Biochemist: The target is a HicB-like antitoxin domain-containing protein from Pseudomonadota: MLYPVYVHKDEDTAYGLTFPDFEGCFSAADEMQDIQRMAQEAVELHFDGEDLKLPKPSSPEQWLGDERFQDGFWLLIDIDTSKISPYQCQYVRVFGQTY

The starting design is an 81-residue minibinder: SFRNVKFKSLEDAERFIDEVLERMAKASLRRAMYLLSEGVKNVMEFIKRMREESGRRFRYRSRFEDEGGKRRFTISIEEVQ

In silico complex, binder last:
Amino acid sequence: MLYPVYVHKDEDTAYGLTFPDFEGCFSAADEMQDIQRMAQEAVELHFDGEDLKLPKPSSPEQWLGDERFQDGFWLLIDIDTSKISPYQCQYVRVFGQTY
Amino acid sequence: SFRNVKFKSLEDAERFIDEVLERMAKASLRRAMYLLSEGVKNVMEFIKRMREESGRRFRYRSRFEDEGGKRRFTISIEEVQ
């Protein structure tokens, strides 16, 4: 299933990946050729241990004007949804911070 | 940049997350998004390695909010039992 992924890169950074349809899902790739693999792994981890339904894919035009998405480019990434295995779990909270 | 950072313990991952969030708080939105993306990738690699080497399962959560011009970022890592 094709999802838009926002890609941003400066000269001294990796390719940063943001998934507007998956709140809190991010990734990065060292090389352009790694983007597909890193995107798939990020989405799989995002849904791991969650009882969430996959949202309908958005289009990049829905995000025009979002200040996060002004100096990069969009890719459509084919996410293999057959590898997404929802489950419930209990866990020990490690920590989290807000800034 | 946080490229190719490796952790070997949950304690190291916690310190890394704190550093990412501290640097994001001082950065422009564009720079903060890079730091977040690279930081999360390193957390993902830690989670994968812990599962492969010890069978311990973790997940992360991250969130970005913008409320009245104040930006809030959260990153947490949780062990799955």
């Amino acid at each position: 299933m094709l999802y838009p992924v926002y890609v941003h890169k400066d000269e001294d950074t990796a390719y940063g990946l943001t998934f507007p349809d998956f709140e809190g899902c991010f990734s990065a790739a060292d090389e352009m050729q790694d983007i597909q693999r890193m995107a798939q792994e990020a989405v799989e981890l995002h849904f791991d241990g969650e009882d969430l339904k996959l949202p309908k894919p958005s289009s990049p035009e829905q995000w025009l004007g979002d200040e996060r998405f002004q100096d990069g480019f969009w890719l459509l990434i084919d996410i293999d949804t057959s590898k997404i295995s929802p489950y419930q779990c209990q866990y020990v909270r490690v920590f989290g911070q807000t800034y | 940049s946080f490229r190719n950072v490796k952790f070997k313990s949950l304690e190291d991952a916690e310190r890394f997350i704190d550093e990412v969030l501290e640097r994001m708080a001082k950065a422009s939105l564009r720079r903060a998004m890079y730091l977040l993306s690279e930081g999360v990738k390193n957390v993902m690699e830690f989670i994968k390695r812990m599962r492969e080497e010890s069978g311990r399962r973790f997940r992360y959560r991250s969130r970005f909010e913008d409320e009245g011009g104040k930006r809030r970022f959260t990153i947490s890592i949780e062990e799955v039992q």

Where do they meet?

Structural biologist: The binder's second helix lies across the target, from His8 and Asp10 past Phe26 to Leu45. Its second strand pairs with the target's Gln90 to Tyr99 stretch, which its first helix also covers, while its first strand meets target Glu23 and Glu50. All structures and binding effects here are computed predictions, not experimental findings.

Biochemist: What does Y34H do to the binder's affinity?

Structural biologist: It raises predicted affinity, and this variant becomes the running best. On the binder's second helix, Tyr34 rests against target His8, Lys9, Asp10 and Thr13, hydrogen-bonding to Asp10 and nearby backbone. His34 gives up the backbone bonds but hydrogen-bonds to target His8, Asp10 and Thr13. A compact ring that can both donate and accept hydrogen bonds probably suits this polar patch.

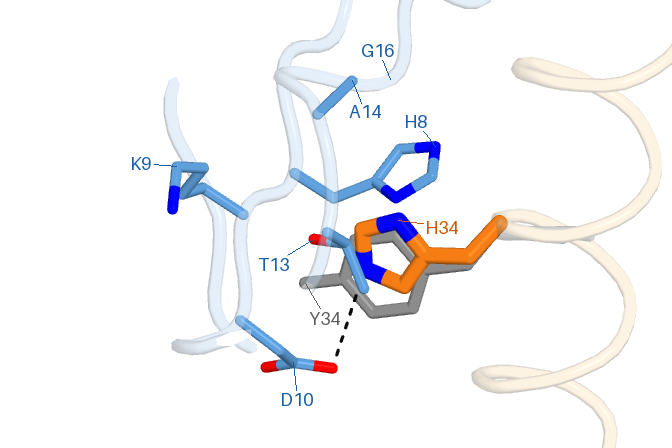
Y34H, with the old side chain gray, the new one orange, and target residues including His8, Asp10 and Thr13 blue. Only one of the repeated predictions is pictured each time, with dashes for its possible hydrogen bonds; some don't hold up in repeat predictions, and the text doesn't count them.

Biochemist: Could H34R boost binding?

Structural biologist: No, predicted binding falls sharply. The arginine forms salt bridges with target Asp10 and Asp71 but loses histidine's hydrogen bonds to His8 and Thr13. Binder Arg30 also loses its bonds to the target backbone, so the long side chain seems to disrupt the local network.

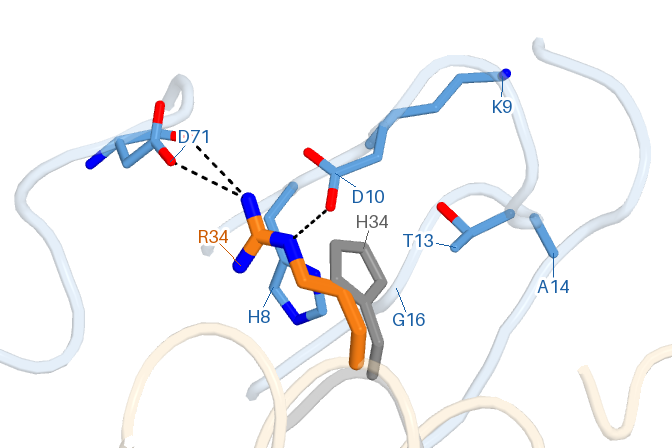
H34R beside target His8, Asp10, Thr13 and Asp71.

Biochemist: Does R71P bring stronger binding than the running best?

Structural biologist: No, modelled binding is about the same. Arg71, on the binder's second strand, forms a salt bridge with target Glu67, whereas proline makes no lasting contact. That bridge appears dispensable.

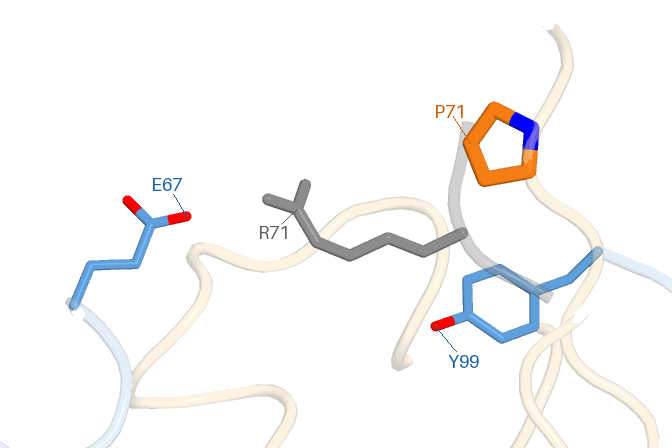
R71P with target Glu67 and Tyr99.

Biochemist: What does R3N do to affinity?

Structural biologist: Nothing meaningful in the predictions. Arg3, in the binder's opening loop, touches target Thr13 and Ala14 and pairs with the charge of Asp30. Asparagine offers just a hydrogen bond to Asp30, apparently at little cost.

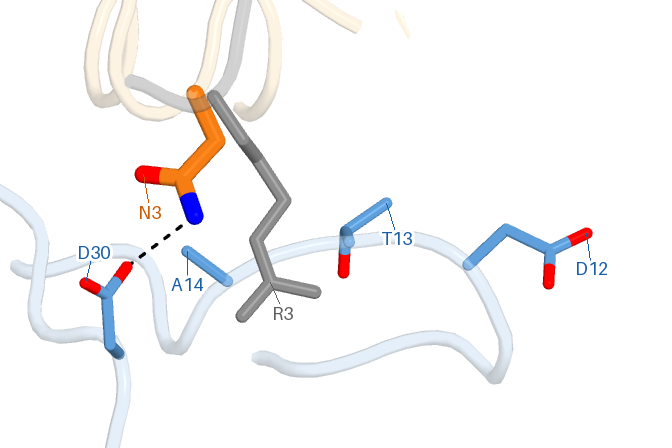
R3N near target Thr13, Ala14 and Asp30.

Biochemist: Could E14D+R31H boost binding?

Structural biologist: No, binding is expected to stay level. These positions lie on the binder's first and second helices, and in this comparison neither holds a steady target contact before or after substitution.

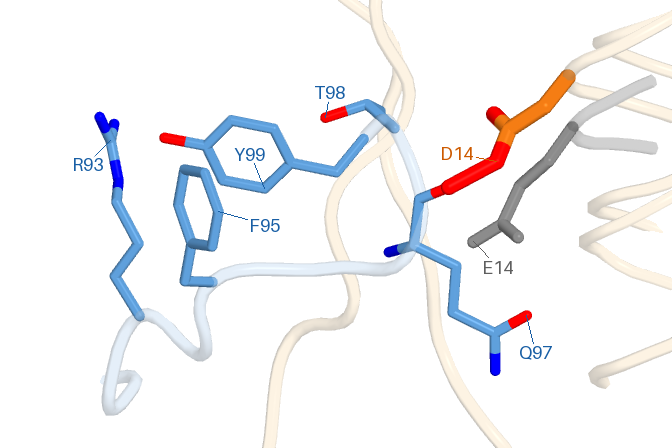
E14D with target Arg93, Phe95 and Gln97.

Biochemist: Does R3H make binding stronger?

Structural biologist: No, predicted binding matches the running best. Histidine still leans on target Ala14 but loses arginine's salt bridge to Asp30 and its bond to the Thr13 backbone. Again, the charge at binder position 3 seems optional.

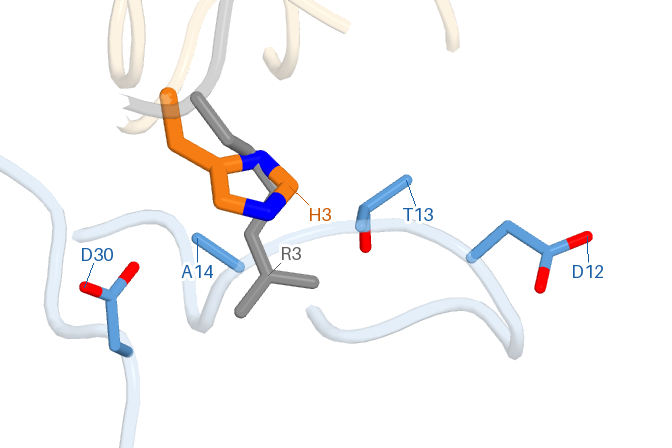
R3H near target Thr13, Ala14 and Asp30.

Biochemist: How does F73Y affect affinity?

Structural biologist: Computed affinity holds steady. The side chain of Phe73, on the binder's second strand, has no stable target contact, and tyrosine only grazes target Tyr99. The added hydroxyl finds no steady partner across the interface.

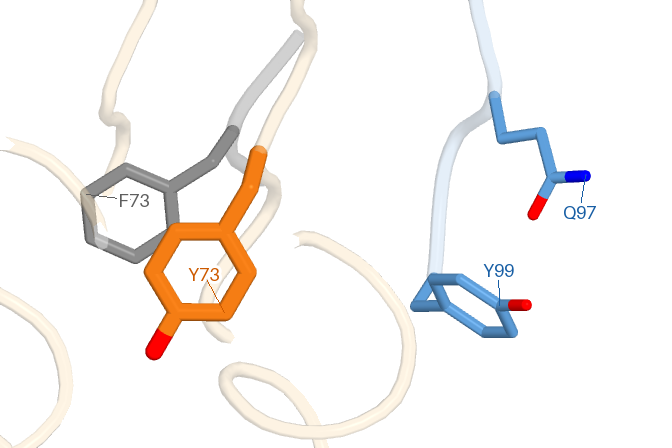
F73Y beside target Gln97 and Tyr99.

Biochemist: Could R61F improve binding?

Structural biologist: No, modelled binding stays level. Arg61, on the binder's first strand, forms a salt bridge with target Glu50, and phenylalanine replaces it with no lasting contact. Binder Arg59 also pairs with that glutamate, which may make the loss tolerable.

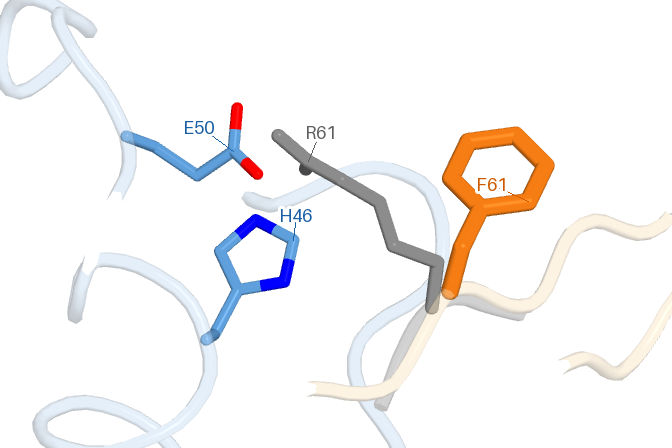
R61F with target His46 and Glu50.

Biochemist: Does M33Q+S37A bring stronger binding than Y34H alone?

Structural biologist: Yes, stronger binding is predicted, and both substitutions join Y34H in the running best. Both sit on the binder's second helix. Met33 lies against target His8 and Arg68; glutamine keeps the Arg68 contact and adds a hydrogen bond to its backbone, which methionine's side chain cannot donate. Binder Ser37 touches target Gly16, while alanine only brushes that area. This variant alone cannot divide the credit.

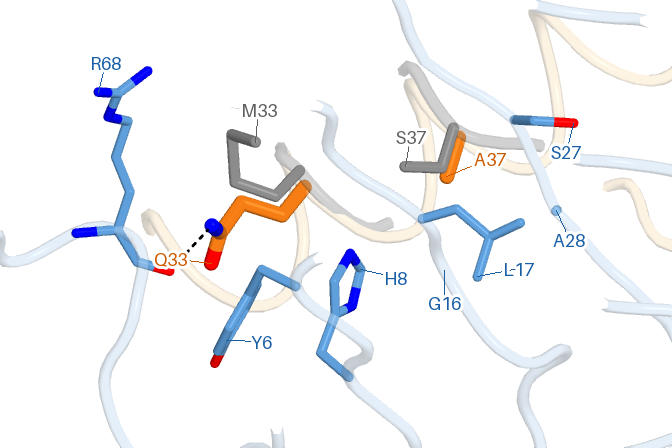
M33Q+S37A among target His8, Gly16, Ser27 and Arg68.

Biochemist: What does H34S do to affinity?

Structural biologist: It lowers predicted affinity. Serine touches only target Thr13, and the hydrogen bonds to His8, Asp10 and Thr13 disappear. Although polar, it is probably too short to span the patch.

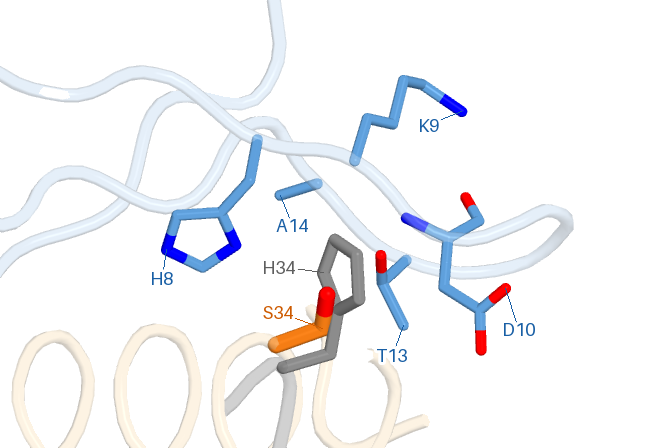
H34S beside target His8, Asp10 and Thr13.

Biochemist: Could L21Y boost binding?

Structural biologist: No, it greatly reduces modelled binding. Leu21, on the binder's first helix, nestles against target Gln97 and Tyr99. Tyrosine holds neither contact, and binder Asp18 loses its hydrogen bond to target Gln97. The larger ring may fit poorly where this helix meets the target strand.

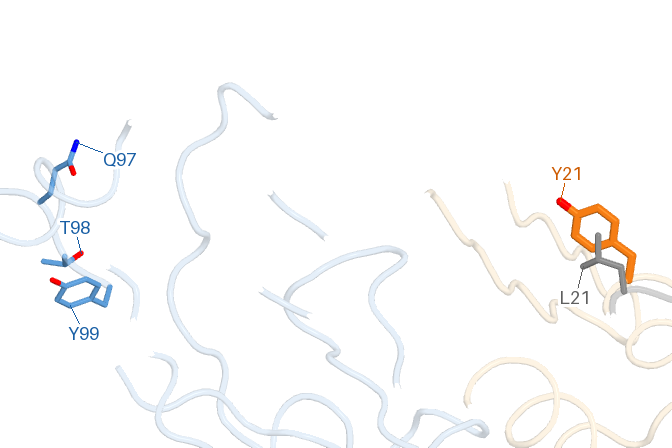
L21Y with target Gln97, Thr98 and Tyr99.

Biochemist: Does G39A+K48R give stronger binding than the running best?

Structural biologist: No, predicted binding is comparable. On the binder's second helix, position 39 has no steady target contact as glycine or alanine. Binder Lys48 forms a salt bridge with target Glu41, which arginine scarcely reaches, so keeping a charge need not preserve its interaction.

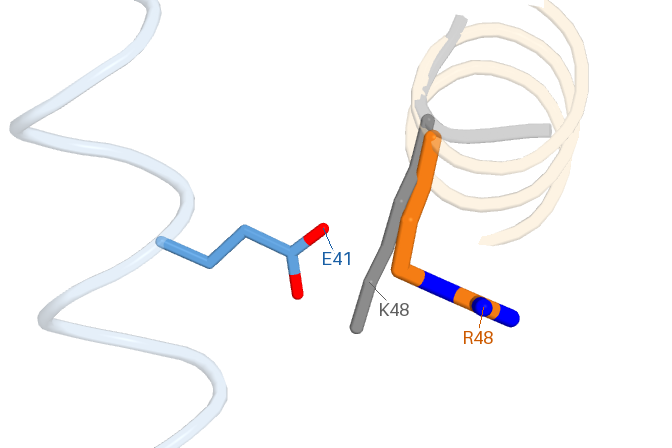
K48R beside target Glu41.

Biochemist: What does L21Y+V80I do to affinity?

Structural biologist: Computed affinity drops. Here binder Tyr21 keeps leucine's contacts with target Gln97 and Tyr99, adds Gly96 and bonds to the Gln97 backbone, though other first-helix contacts fall away. On the binder's second strand, Ile80 keeps target Cys89 and trades Tyr91 for Tyr87. Tyrosine is the likelier liability, given its effect alone, even when it finds partners.

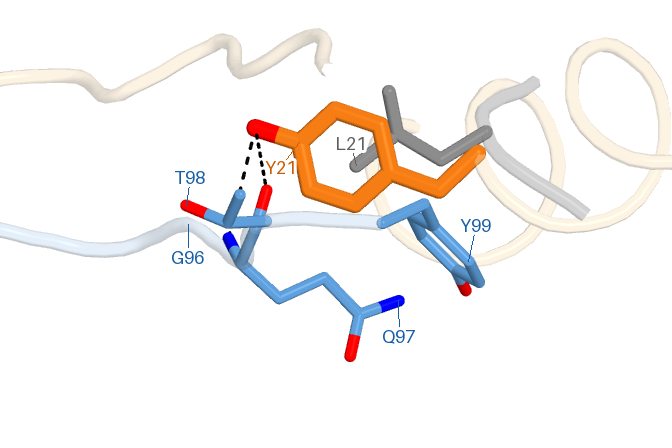
L21Y with target Gly96, Gln97 and Tyr99.

Biochemist: Could L21Y+D66V strengthen binding?

Structural biologist: No, binding is predicted to weaken. Binder Tyr21 loses leucine's hold on target Gln97 and Tyr99. On the binder's first strand, valine removes the negative charge of Asp66 near target Glu67 and settles against Glu67 and Arg68. That looks favorable, but apparently cannot make up for the tyrosine.

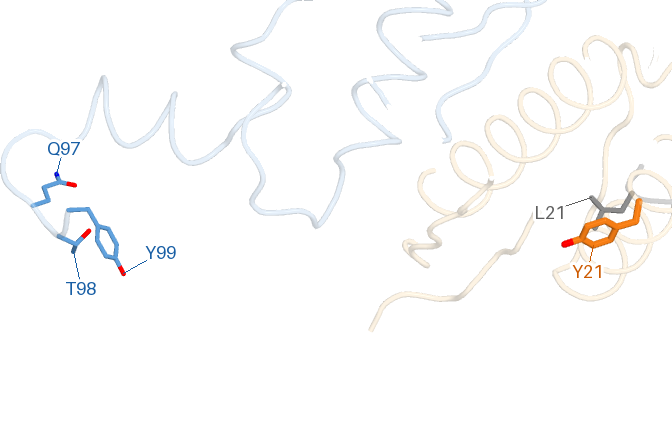
L21Y near target Gln97, Thr98 and Tyr99.

Biochemist: Does Q81N bring about stronger binding?

Structural biologist: No, modelled binding weakens. Gln81, the binder's terminal residue, lies against target Gln90 and Val92 and pairs backbone to backbone with Gln90. Asparagine only skims that region, and the backbone bond goes too. Glutamine's extra methylene may help seat the end of the strand.

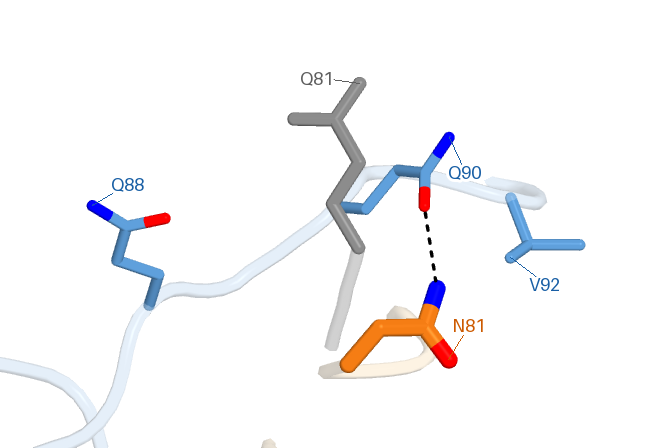
Q81N, with the old binder laid onto the new pose, near target Gln88, Gln90 and Val92.

Biochemist: What does D66V alone do to affinity?

Structural biologist: Predicted affinity holds steady. Valine again removes the like-charge pairing and touches target Glu67 and Arg68, suggesting that the repulsion costs little. Binder Leu10 and Glu22 lose their target contacts here, as in several variants predicted to bind less well, so those losses alone are a poor explanation for a decline.

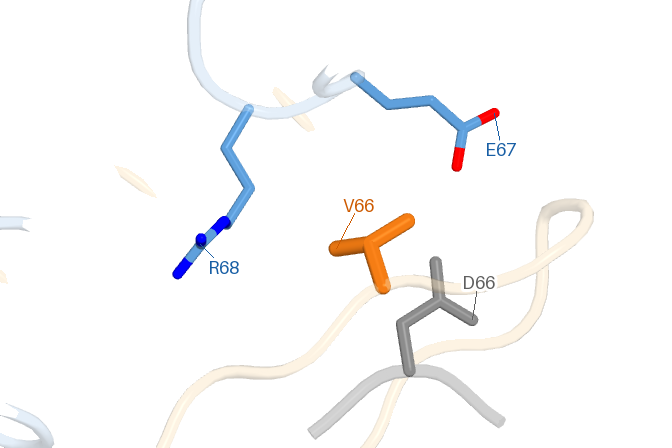
D66V beside target Glu67 and Arg68.

Biochemist: Could H34S+K41R boost binding?

Structural biologist: No, it reduces computed binding. On the binder's second helix, Arg41 reproduces lysine's contacts with target Ala28 and Met38 and its salt bridge to Asp30. Binder Ser34 again forfeits histidine's hydrogen bonds, the probable cause given its effect alone.

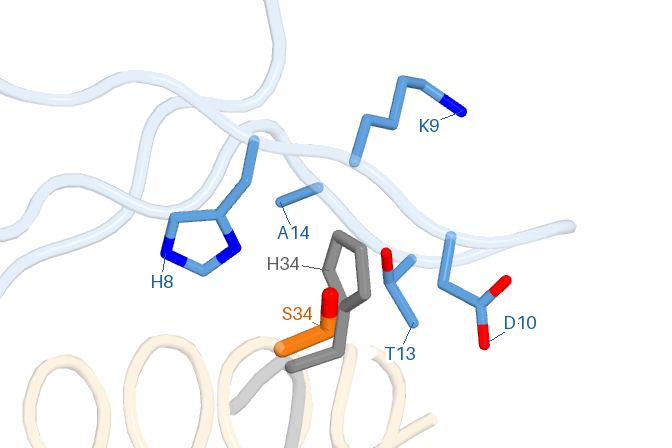
H34S with target His8, Lys9, Asp10 and Thr13.

Biochemist: Does Q33M bring stronger binding than the running best?

Structural biologist: No, predicted binding weakens. Methionine touches target Tyr6, His8 and Arg68 but lacks glutamine's hydrogen bond to the Arg68 backbone. Because binder Ala37 stays, this reversal isolates a benefit from Gln33, plausibly through that bond. Whether Ala37 also helps remains open.

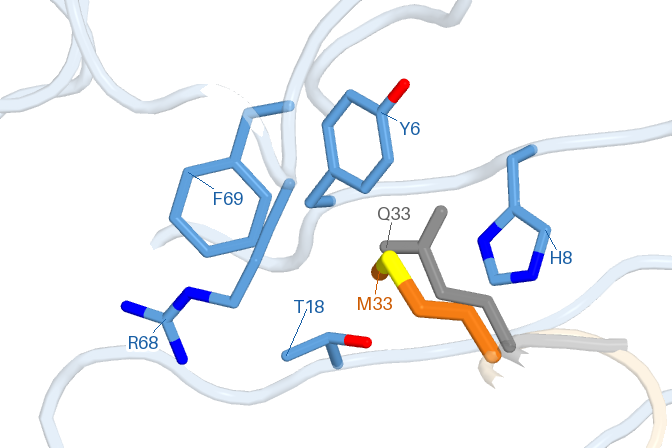
Q33M among target Tyr6, His8 and Arg68.

Biochemist: Which design comes out best overall?

Structural biologist: The Y34H+M33Q+S37A variant, predicted to bind far better than the start: SFRNVKFKSLEDAERFIDEVLERMAKASLRRAQHLLAEGVKNVMEFIKRMREESGRRFRYRSRFEDEGGKRRFTISIEEVQ

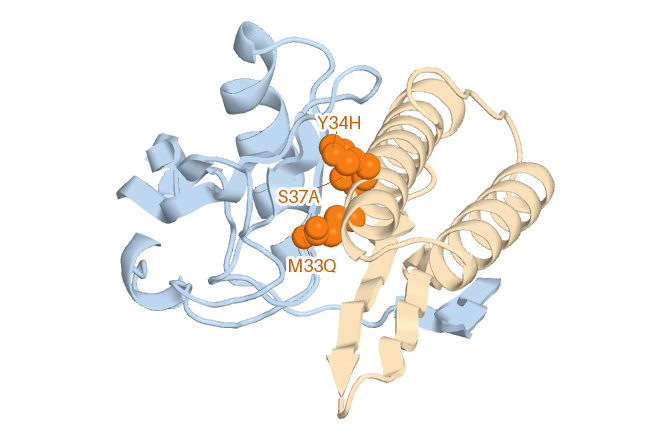
The final complex, with the target pale blue, the binder pale orange and the Y34H+M33Q+S37A side chains as orange spheres.

Biochemist: So what does this target want from a binder?

Structural biologist: The predictions favor polar side chains of suitable reach on the binder's second helix: histidine at 34 for target His8, Asp10 and Thr13, and glutamine at 33 for the target's Arg68 backbone. They also favor binder Leu21 against target Gln97 and Tyr99, and binder Gln81 at the end of the paired strands. The best design retains that strand pairing and its hydrophobic contacts, binder Leu36 and Val40 on target Phe26 and binder Met44 and Ile47 on target Leu45, though no variant tests those side chains.

The salt bridges from binder positions 3, 48, 61 and 71 each appear expendable. What the predictions disfavor is arginine or serine at binder position 34, methionine at 33, bulky tyrosine at 21 and the shorter asparagine at 81.